A phenylalanine on one of the target's helices marked this site, lying against the binder strand that paired with the target's own sheet. The target was a dienelactone hydrolase domain-containing protein from Mesangiospermae.

Target sequence: MEENGRGKVVLELAKSSEIEAAVLCHPSFVNVDDMKGVKCPISILGAENDHISPPELLKQFEQALSSTSEERHIVKIFPGVAHGWTVRHKADDAAAVKRAQEAHQDMLNWFIQHVKKEHVN

Starting minibinder, 93 residues: QARPLRAEDLIYLFVPDDPDDDSVLAAAAFKSPEALARFLDGYRAVPVPSPVAPDGFVRLLLTPRDSDDPADRYYVDIPRATFEQLVELARRR

This is the structural model for those sequences.
């Protein structure tokens, strides 16, 4: 039914020392317990109309992050959108394009804010 | 070849198995090229054409080195500059 969870791969990386920041978009097959041990700032971008990761589940993720991690975190629920909105480009649906661009901008801002500005050789 | 990497060069997009699905499931910023290399060392990575990968990104099919099960494969989109650097590192190994 559901694909392998990319969110789980990223959360395992977030529990390691390998990444500086993470973003999850409308995650699938992620449990509240997966939030334990996160060692980097994490942003979770969800959709109001998501039956796979509904807002109430994402709020539980936020509570778990607050109680088990000292890292910055944000859970944001986008109104009026459904699962999968974040990168779709339907040129004839300006409202959908705008909402996807908003989520994309939030993702970029998260990395700008939390990734060190040092150049890597 | 060996140009300084920027913060955006270390950001990786984790995408769905469906090659026509343009959504992003997750993204991560690796701390260093070495951290990225450690992650990728567990996989064979093959570039694949994608009509939906963002401009300036290369889609890779990742197959775990310890699995023959096609269901364990998945896709990532990485910046082209990072892909080119990975190819150069592989030539040195």
């Amino acid at each position: 039914m559901e694909e392998n969870g990319r969110g789980k791969v990223v959360l395992e990386l977030a529990k390691s020392s390998e990444i500086e920041a993470a973003v999850l978009c409308h995650p699938s097959f992620v449990n509240v317990d997966d939030m334990k041990g996160v060692k980097c700032p994490i942003s979770i971008l969800g959709a109001e109309n998501d039956h796979i990761s509904p807002p109430e589940l994402l709020k539980q993720f936020e509570q778990a992050l607050s109680s088990t991690s000292e890292e910055r975190h944000i859970v944001k629920i986008f109104p009026g959108v459904a699962h999968g909105w974040t990168v779709r480009h339907k040129a004839d649906d300006a409202a959908a394009v705008k909402r996807a661009q908003e989520a994309h901008q939030d993702m970029l801002n998260w990395f700008i804010q939390h990734v060190k500005k040092e150049h890597v050789n | 070849q060996a140009r300084p990497l920027r913060a955006e060069d270390l950001i990786y997009l984790f995408v769905p198995d469906d090659p026509d699905d343009d959504s992003v499931l997750a993204a991560a910023a690796f701390k260093s090229p070495e951290a990225l290399a450690r992650f990728l060392d567990g996989y064979r990575a093959v570039p694949v054409p994608s009509p939906v990968a963002p401009d300036g990104f290369v889609r890779l099919l990742l197959t775990p080195r310890d699995s023959d099960d096609p269901a364990d494969r998945y896709y990532v989109d990485i910046p082209r500059a990072t892909f080119e650097q990975l190819v150069e590192l592989a030539r040195r190994r």

All structures and binding effects here were computed, and confirming them would take experiments.

## Candidate 1: L5V and A27V

Binder Leu5, in a loop, grazed target His119 and Val120, while Ala27, in the pairing strand, made a backbone hydrogen bond to target Val23 and rested on Phe111. With valine at both positions, computed binding went down. Val27 added target Met107, but the binder shifted and its Val15 lost a hydrogen bond to target Arg6. Neither swap could be blamed alone.

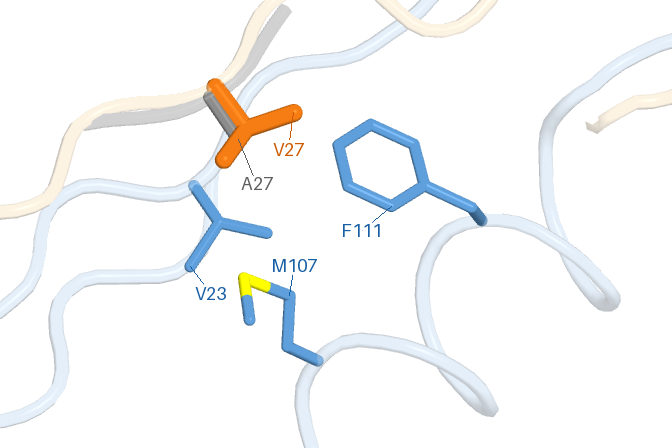
A27V, with the old side chain gray, the new one orange, and target Val23, Met107 and Phe111 blue. Each close-up shows one of several predicted models, with close polar atoms joined by dashes; the description keeps to bonds found in a majority of the models.

## Candidate 2: A27Y

Tyrosine replaced the same alanine beside target Val23 and Phe111. The modelled interaction was about as strong as before. The ring also reached target Cys25 and Met107, extra contact that brought no evident benefit.

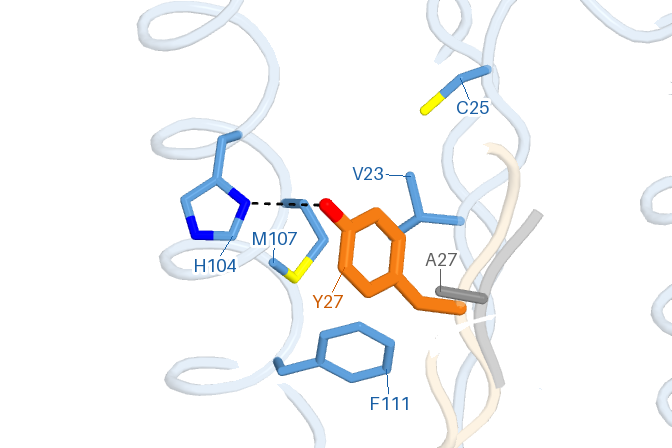
A27Y among target Val23, Cys25, His104, Met107 and Phe111.

## Candidate 3: D55G

Asp55, in the binder's second helix, had no lasting contact with the target. Glycine left computed binding essentially unchanged, probably because it too stayed clear of the interface.

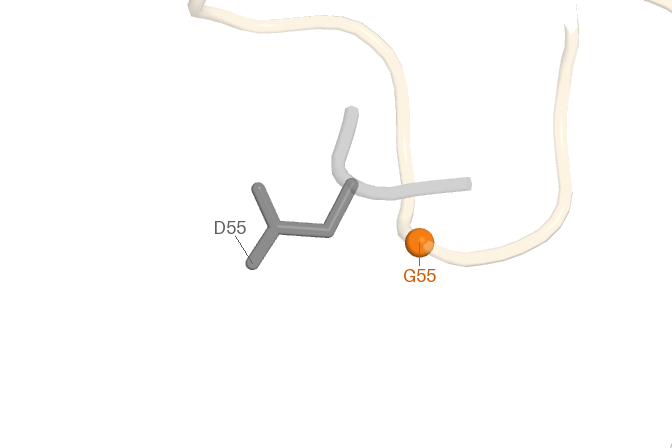
D55G, with no target residue near enough to draw.

## Candidate 4: P16N

Pro16, in the binder's first strand, only brushed target Glu3 and Arg6. The asparagine variant was predicted to bind better and became the current lead.

Asn16 itself made no persistent contact, but the binder resettled. Its Leu5 met target Ile112, and its Leu10 met target Phe111 and Val115. In exchange, binder Ile11 left target Phe111, binder Phe14 left target Val10, and binder Val15 lost its hydrogen bond to target Arg6. Removing proline's backbone constraint may have let the leucines reach this hydrophobic patch.

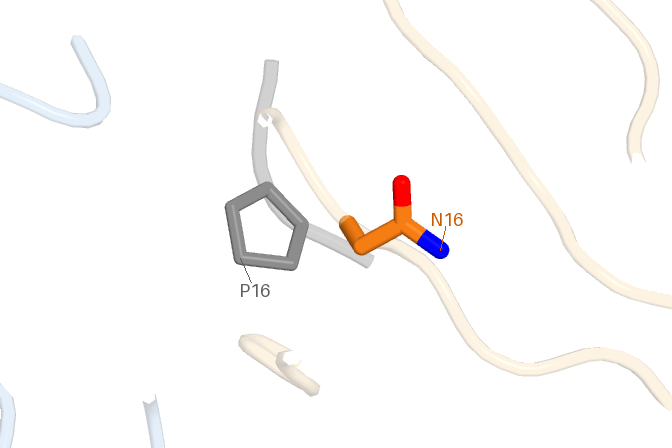
P16N, with the old binder laid onto the new pose and no target residue near enough to draw.

## Candidate 5: L25N

Binder Leu25, in the pairing strand, leaned on target Arg6 and bonded backbone to backbone with Cys25. The calculation had no real preference between it and asparagine. The Arg6 packing disappeared while the hydrogen bond survived, suggesting that the main chain mattered more here.

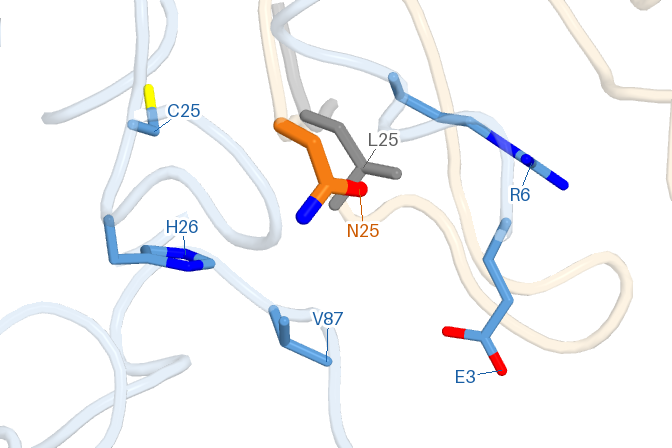
L25N near target Glu3, Arg6, Cys25, His26 and Val87.

## Candidate 6: D17M and A71S

In the current lead's loops, Asp17 skimmed target Glu2, Glu3 and Arg6, and the Ala71 backbone hydrogen-bonded to target Arg6. Predicted binding held steady after both swaps. Met17 remained peripheral and Ser71 kept the bond, which may explain the indifference.

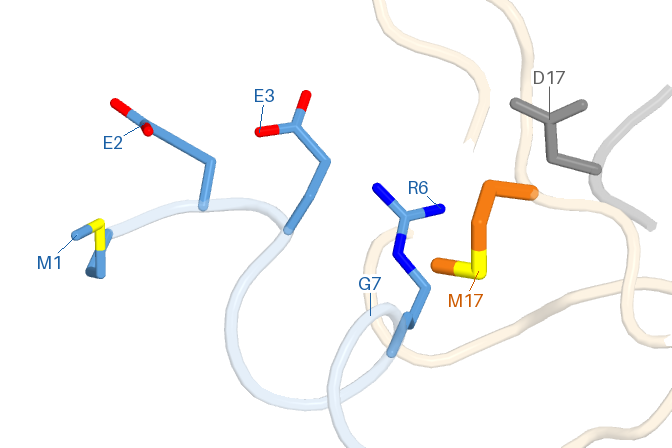
D17M near target Met1, Glu2, Glu3, Arg6 and Gly7.

## Candidate 7: A26V

Ala26, in the binder's pairing strand, sat against target Val10 and Leu24. Valine was disfavored by the calculation. It kept both contacts and added target Gly7, but neighbouring binder Leu25 came off target Arg6. A branched side chain may have been too bulky between the target's helix and strand.

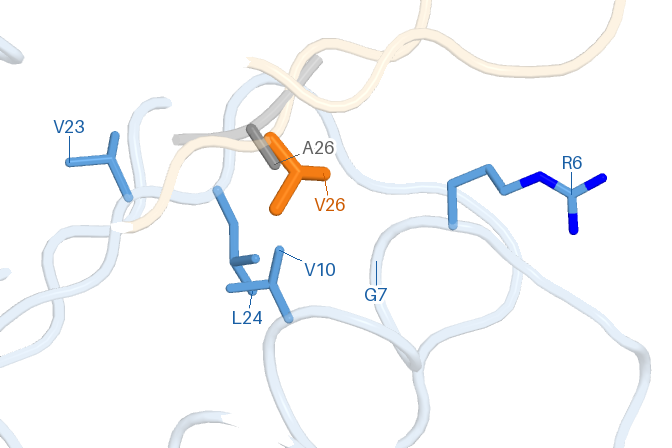
A26V among target Arg6, Gly7, Val10, Val23 and Leu24.

## Candidate 8: F39M

From the binder's first helix, Phe39 covered target Val9 and Leu13. Methionine made little difference to computed binding. It held only Leu13, so a flexible hydrophobic side chain apparently sufficed, perhaps helped by a new hydrogen bond from binder Asp22 to the backbone of target Arg88.

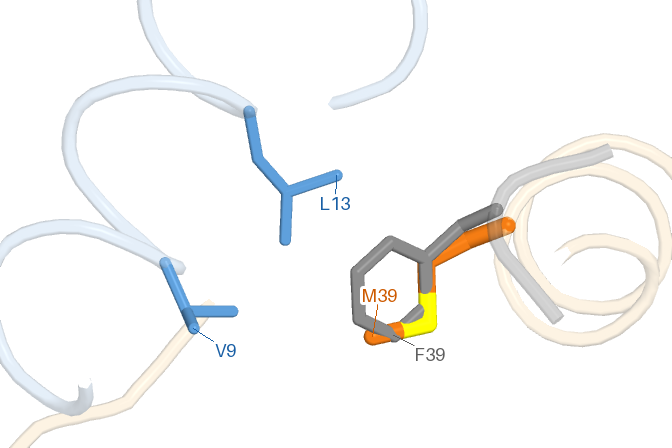
F39M beside target Val9 and Leu13.

## Candidate 9: D17Q

Glutamine replaced binder Asp17, which lay loosely against target Glu2, Glu3 and Arg6. This candidate was predicted to bind about as well as the current lead. Gln17 contacted target Glu3 and hydrogen-bonded to Arg88, but such polar contacts may only repay the cost of displacing water.

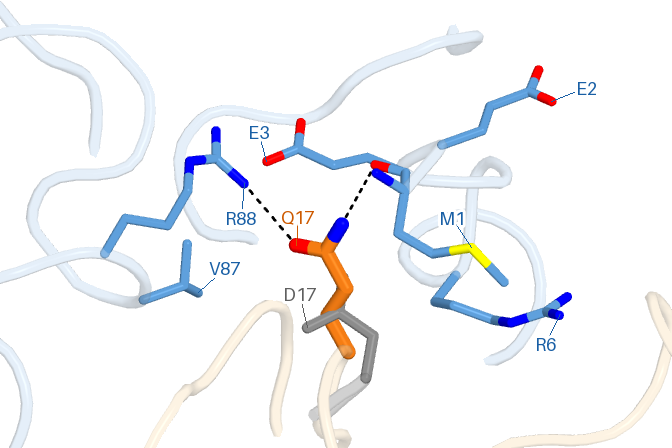
D17Q near target Met1, Glu2, Glu3, Arg6, Val87 and Arg88.

## Candidate 10: A71W

Binder Ala71, whose backbone bonded to target Arg6, became tryptophan. The strength of the modelled interaction hardly moved. Trp71 lost the bond and merely grazed the arginine, suggesting that this link was dispensable.

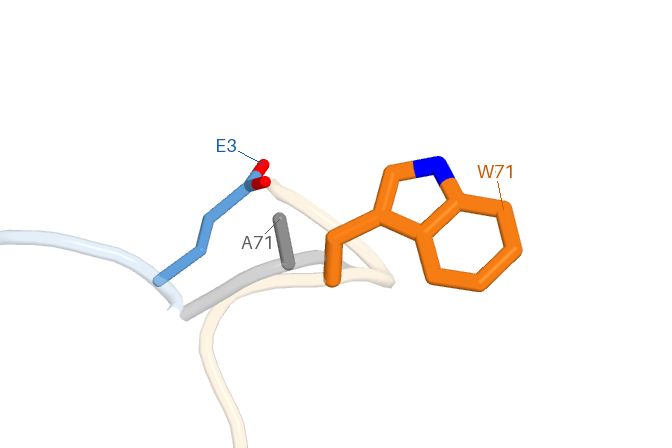
A71W near target Glu3.

## Candidate 11: F30P and K31G

At the end of the pairing strand, binder Phe30 lay on target Leu13 and Ile19. Binder Lys31 ran along target Ser17 through Glu20, hydrogen-bonding to the backbones of Ser17 and Glu18. With both replaced, computed binding fell sharply.

Pro30 only brushed target Glu18 and Glu20, and Gly31 held nothing steadily. The binder shifted, and its Leu25, Ala26 and Ala28 lost packing too. Proline lacks a backbone NH and glycine is very flexible, so the pair probably unsettled the strand as well as removing useful side chains. Their separate effects were not tested.

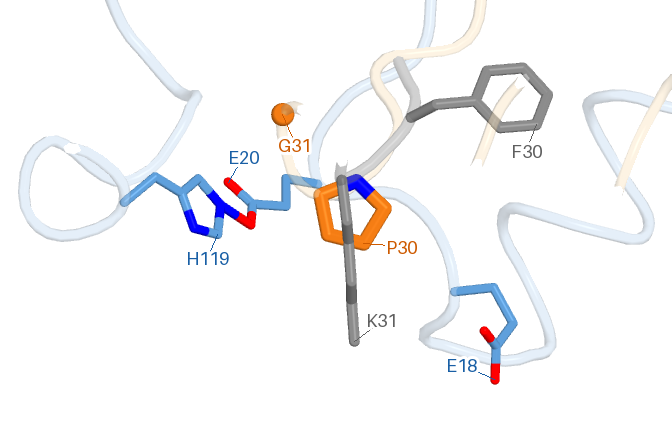
F30P and K31G near target Glu18, Glu20 and His119, with the old binder laid onto the new pose.

## Candidate 12: A71P

Proline took the place of binder Ala71, the loop residue bonded to target Arg6. The calculation neither favored nor disfavored it. The bond persisted, plausibly because proline retains the accepting carbonyl, although binder Leu5 slipped off target Ile112.

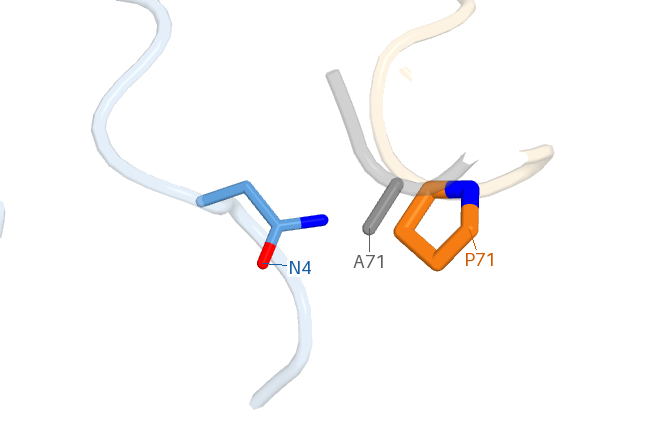
A71P near target Asn4.

## Candidate 13: L25Q and P54E

Binder Leu25 touched target Arg6 and paired with Cys25, whereas Pro54, in the binder's second helix, had no stable partner. The modelled interaction got stronger, and both swaps joined P16N in the current lead.

Gln25 preserved the leucine's contacts, and Glu54 just reached target His89. Binder Phe14 and Val24 now pressed against target Arg88, and binder Asp22 bonded to it backbone to backbone. Closer engagement of that target loop likely helped, but neither swap could be credited alone.

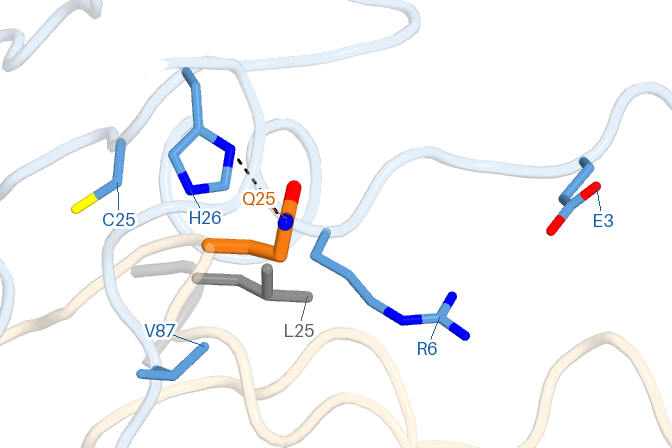
L25Q near target Glu3, Arg6, Cys25, His26 and Val87.

## Candidate 14: D55L

Binder Asp55 now lay at the fringe of target Arg88 and His89. With leucine there, the design was predicted to bind worse. Leu55 found target Gln101, while binder Phe14 lost its packing and Asp22 its backbone bond with target Arg88, and binder Ser23 left target Gly84. Since glycine had been tolerated earlier, the cost may have come from leucine's bulk, or from losing a charge that mattered only once the target loop was near.

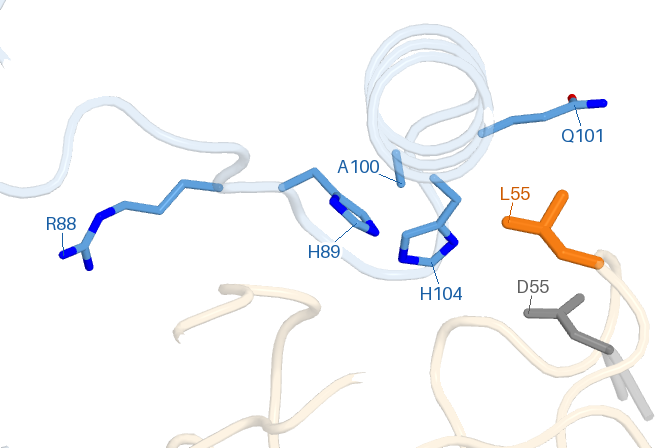
D55L among target Arg88, His89, Ala100, Gln101 and His104.

## Candidate 15: A27Y

Tyrosine was tried again at binder Ala27, which still bonded to target Val23 and touched Phe111. This time the calculation strongly disfavored it. Tyr27 made the same contacts as in candidate 2, but binder Tyr12 lost target Leu108 and Phe111, and binder Phe14 lost target Arg88. The ring probably competed with first-strand packing that the starting design had lacked.

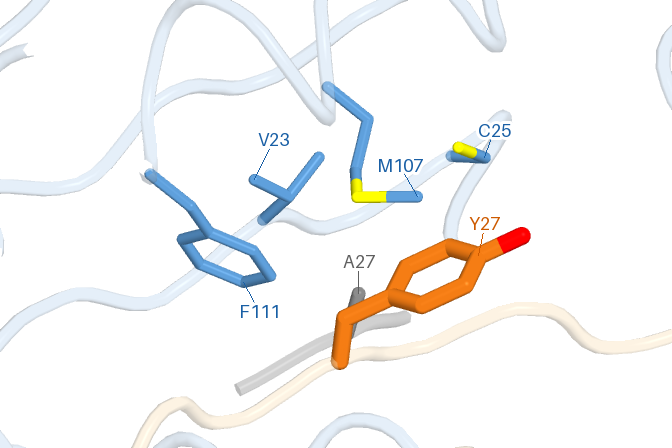
A27Y among target Val23, Cys25, Met107 and Phe111.

## Candidate 16: A26G and P51G

Binder Ala26 rested on target Val10, and Pro51, in the binder's second helix, on target His89. Changing both to glycine left predicted binding about level. Both contacts faded to light touches, while binder Val15 gained target Val10, possibly compensating.

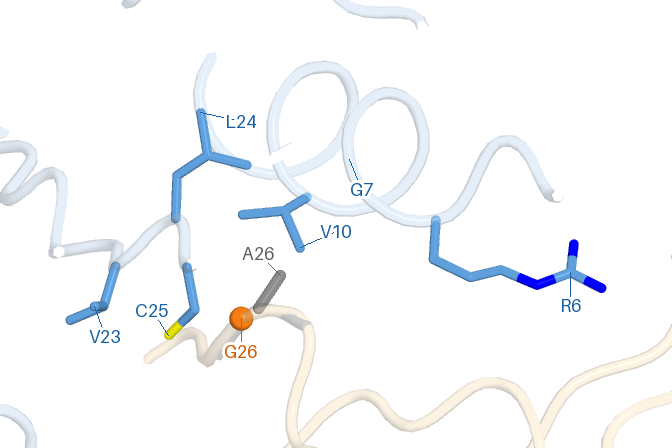
A26G among target Arg6, Gly7, Val10, Val23, Leu24 and Cys25.

## The final design

Candidate 13 was the best overall. It carried P16N, L25Q and P54E, had a confidently modelled interface, and was predicted to bind far better than the start.

Final sequence: QARPLRAEDLIYLFVNDDPDDDSVQAAAAFKSPEALARFLDGYRAVPVPSPVAEDGFVRLLLTPRDSDDPADRYYVDIPRATFEQLVELARRR

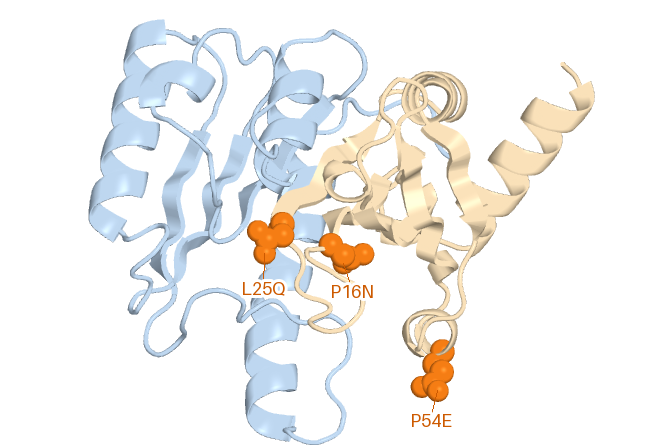
The final complex, with the target pale blue, the binder pale orange and the side chains changed from the start as orange spheres.

## What this target wanted

The predictions favored a binder strand, positions 25 to 29, paired with the target backbone from Glu20 to Cys25. Small side chains suited binder positions 26 and 27, while 25 accepted polar ones. At the strand's end, hydrophobic Phe30 and long-chained Lys31 were best kept together.

Around that core, the favored binder laid Leu10 and Tyr12 over the hydrophobic patch at target Phe111. It also surrounded target Arg88 with its own nonpolar Phe14, Val24 and Val52 and acidic Asp22 and Asp77, the latter forming a salt bridge. Asparagine was preferred to proline at binder position 16, and positions 17 and 71 were permissive.

The calculations argued against valine at binder position 26, leucine at 55, proline and glycine together at 30 and 31, and tyrosine at 27 once Tyr12 had settled against the target.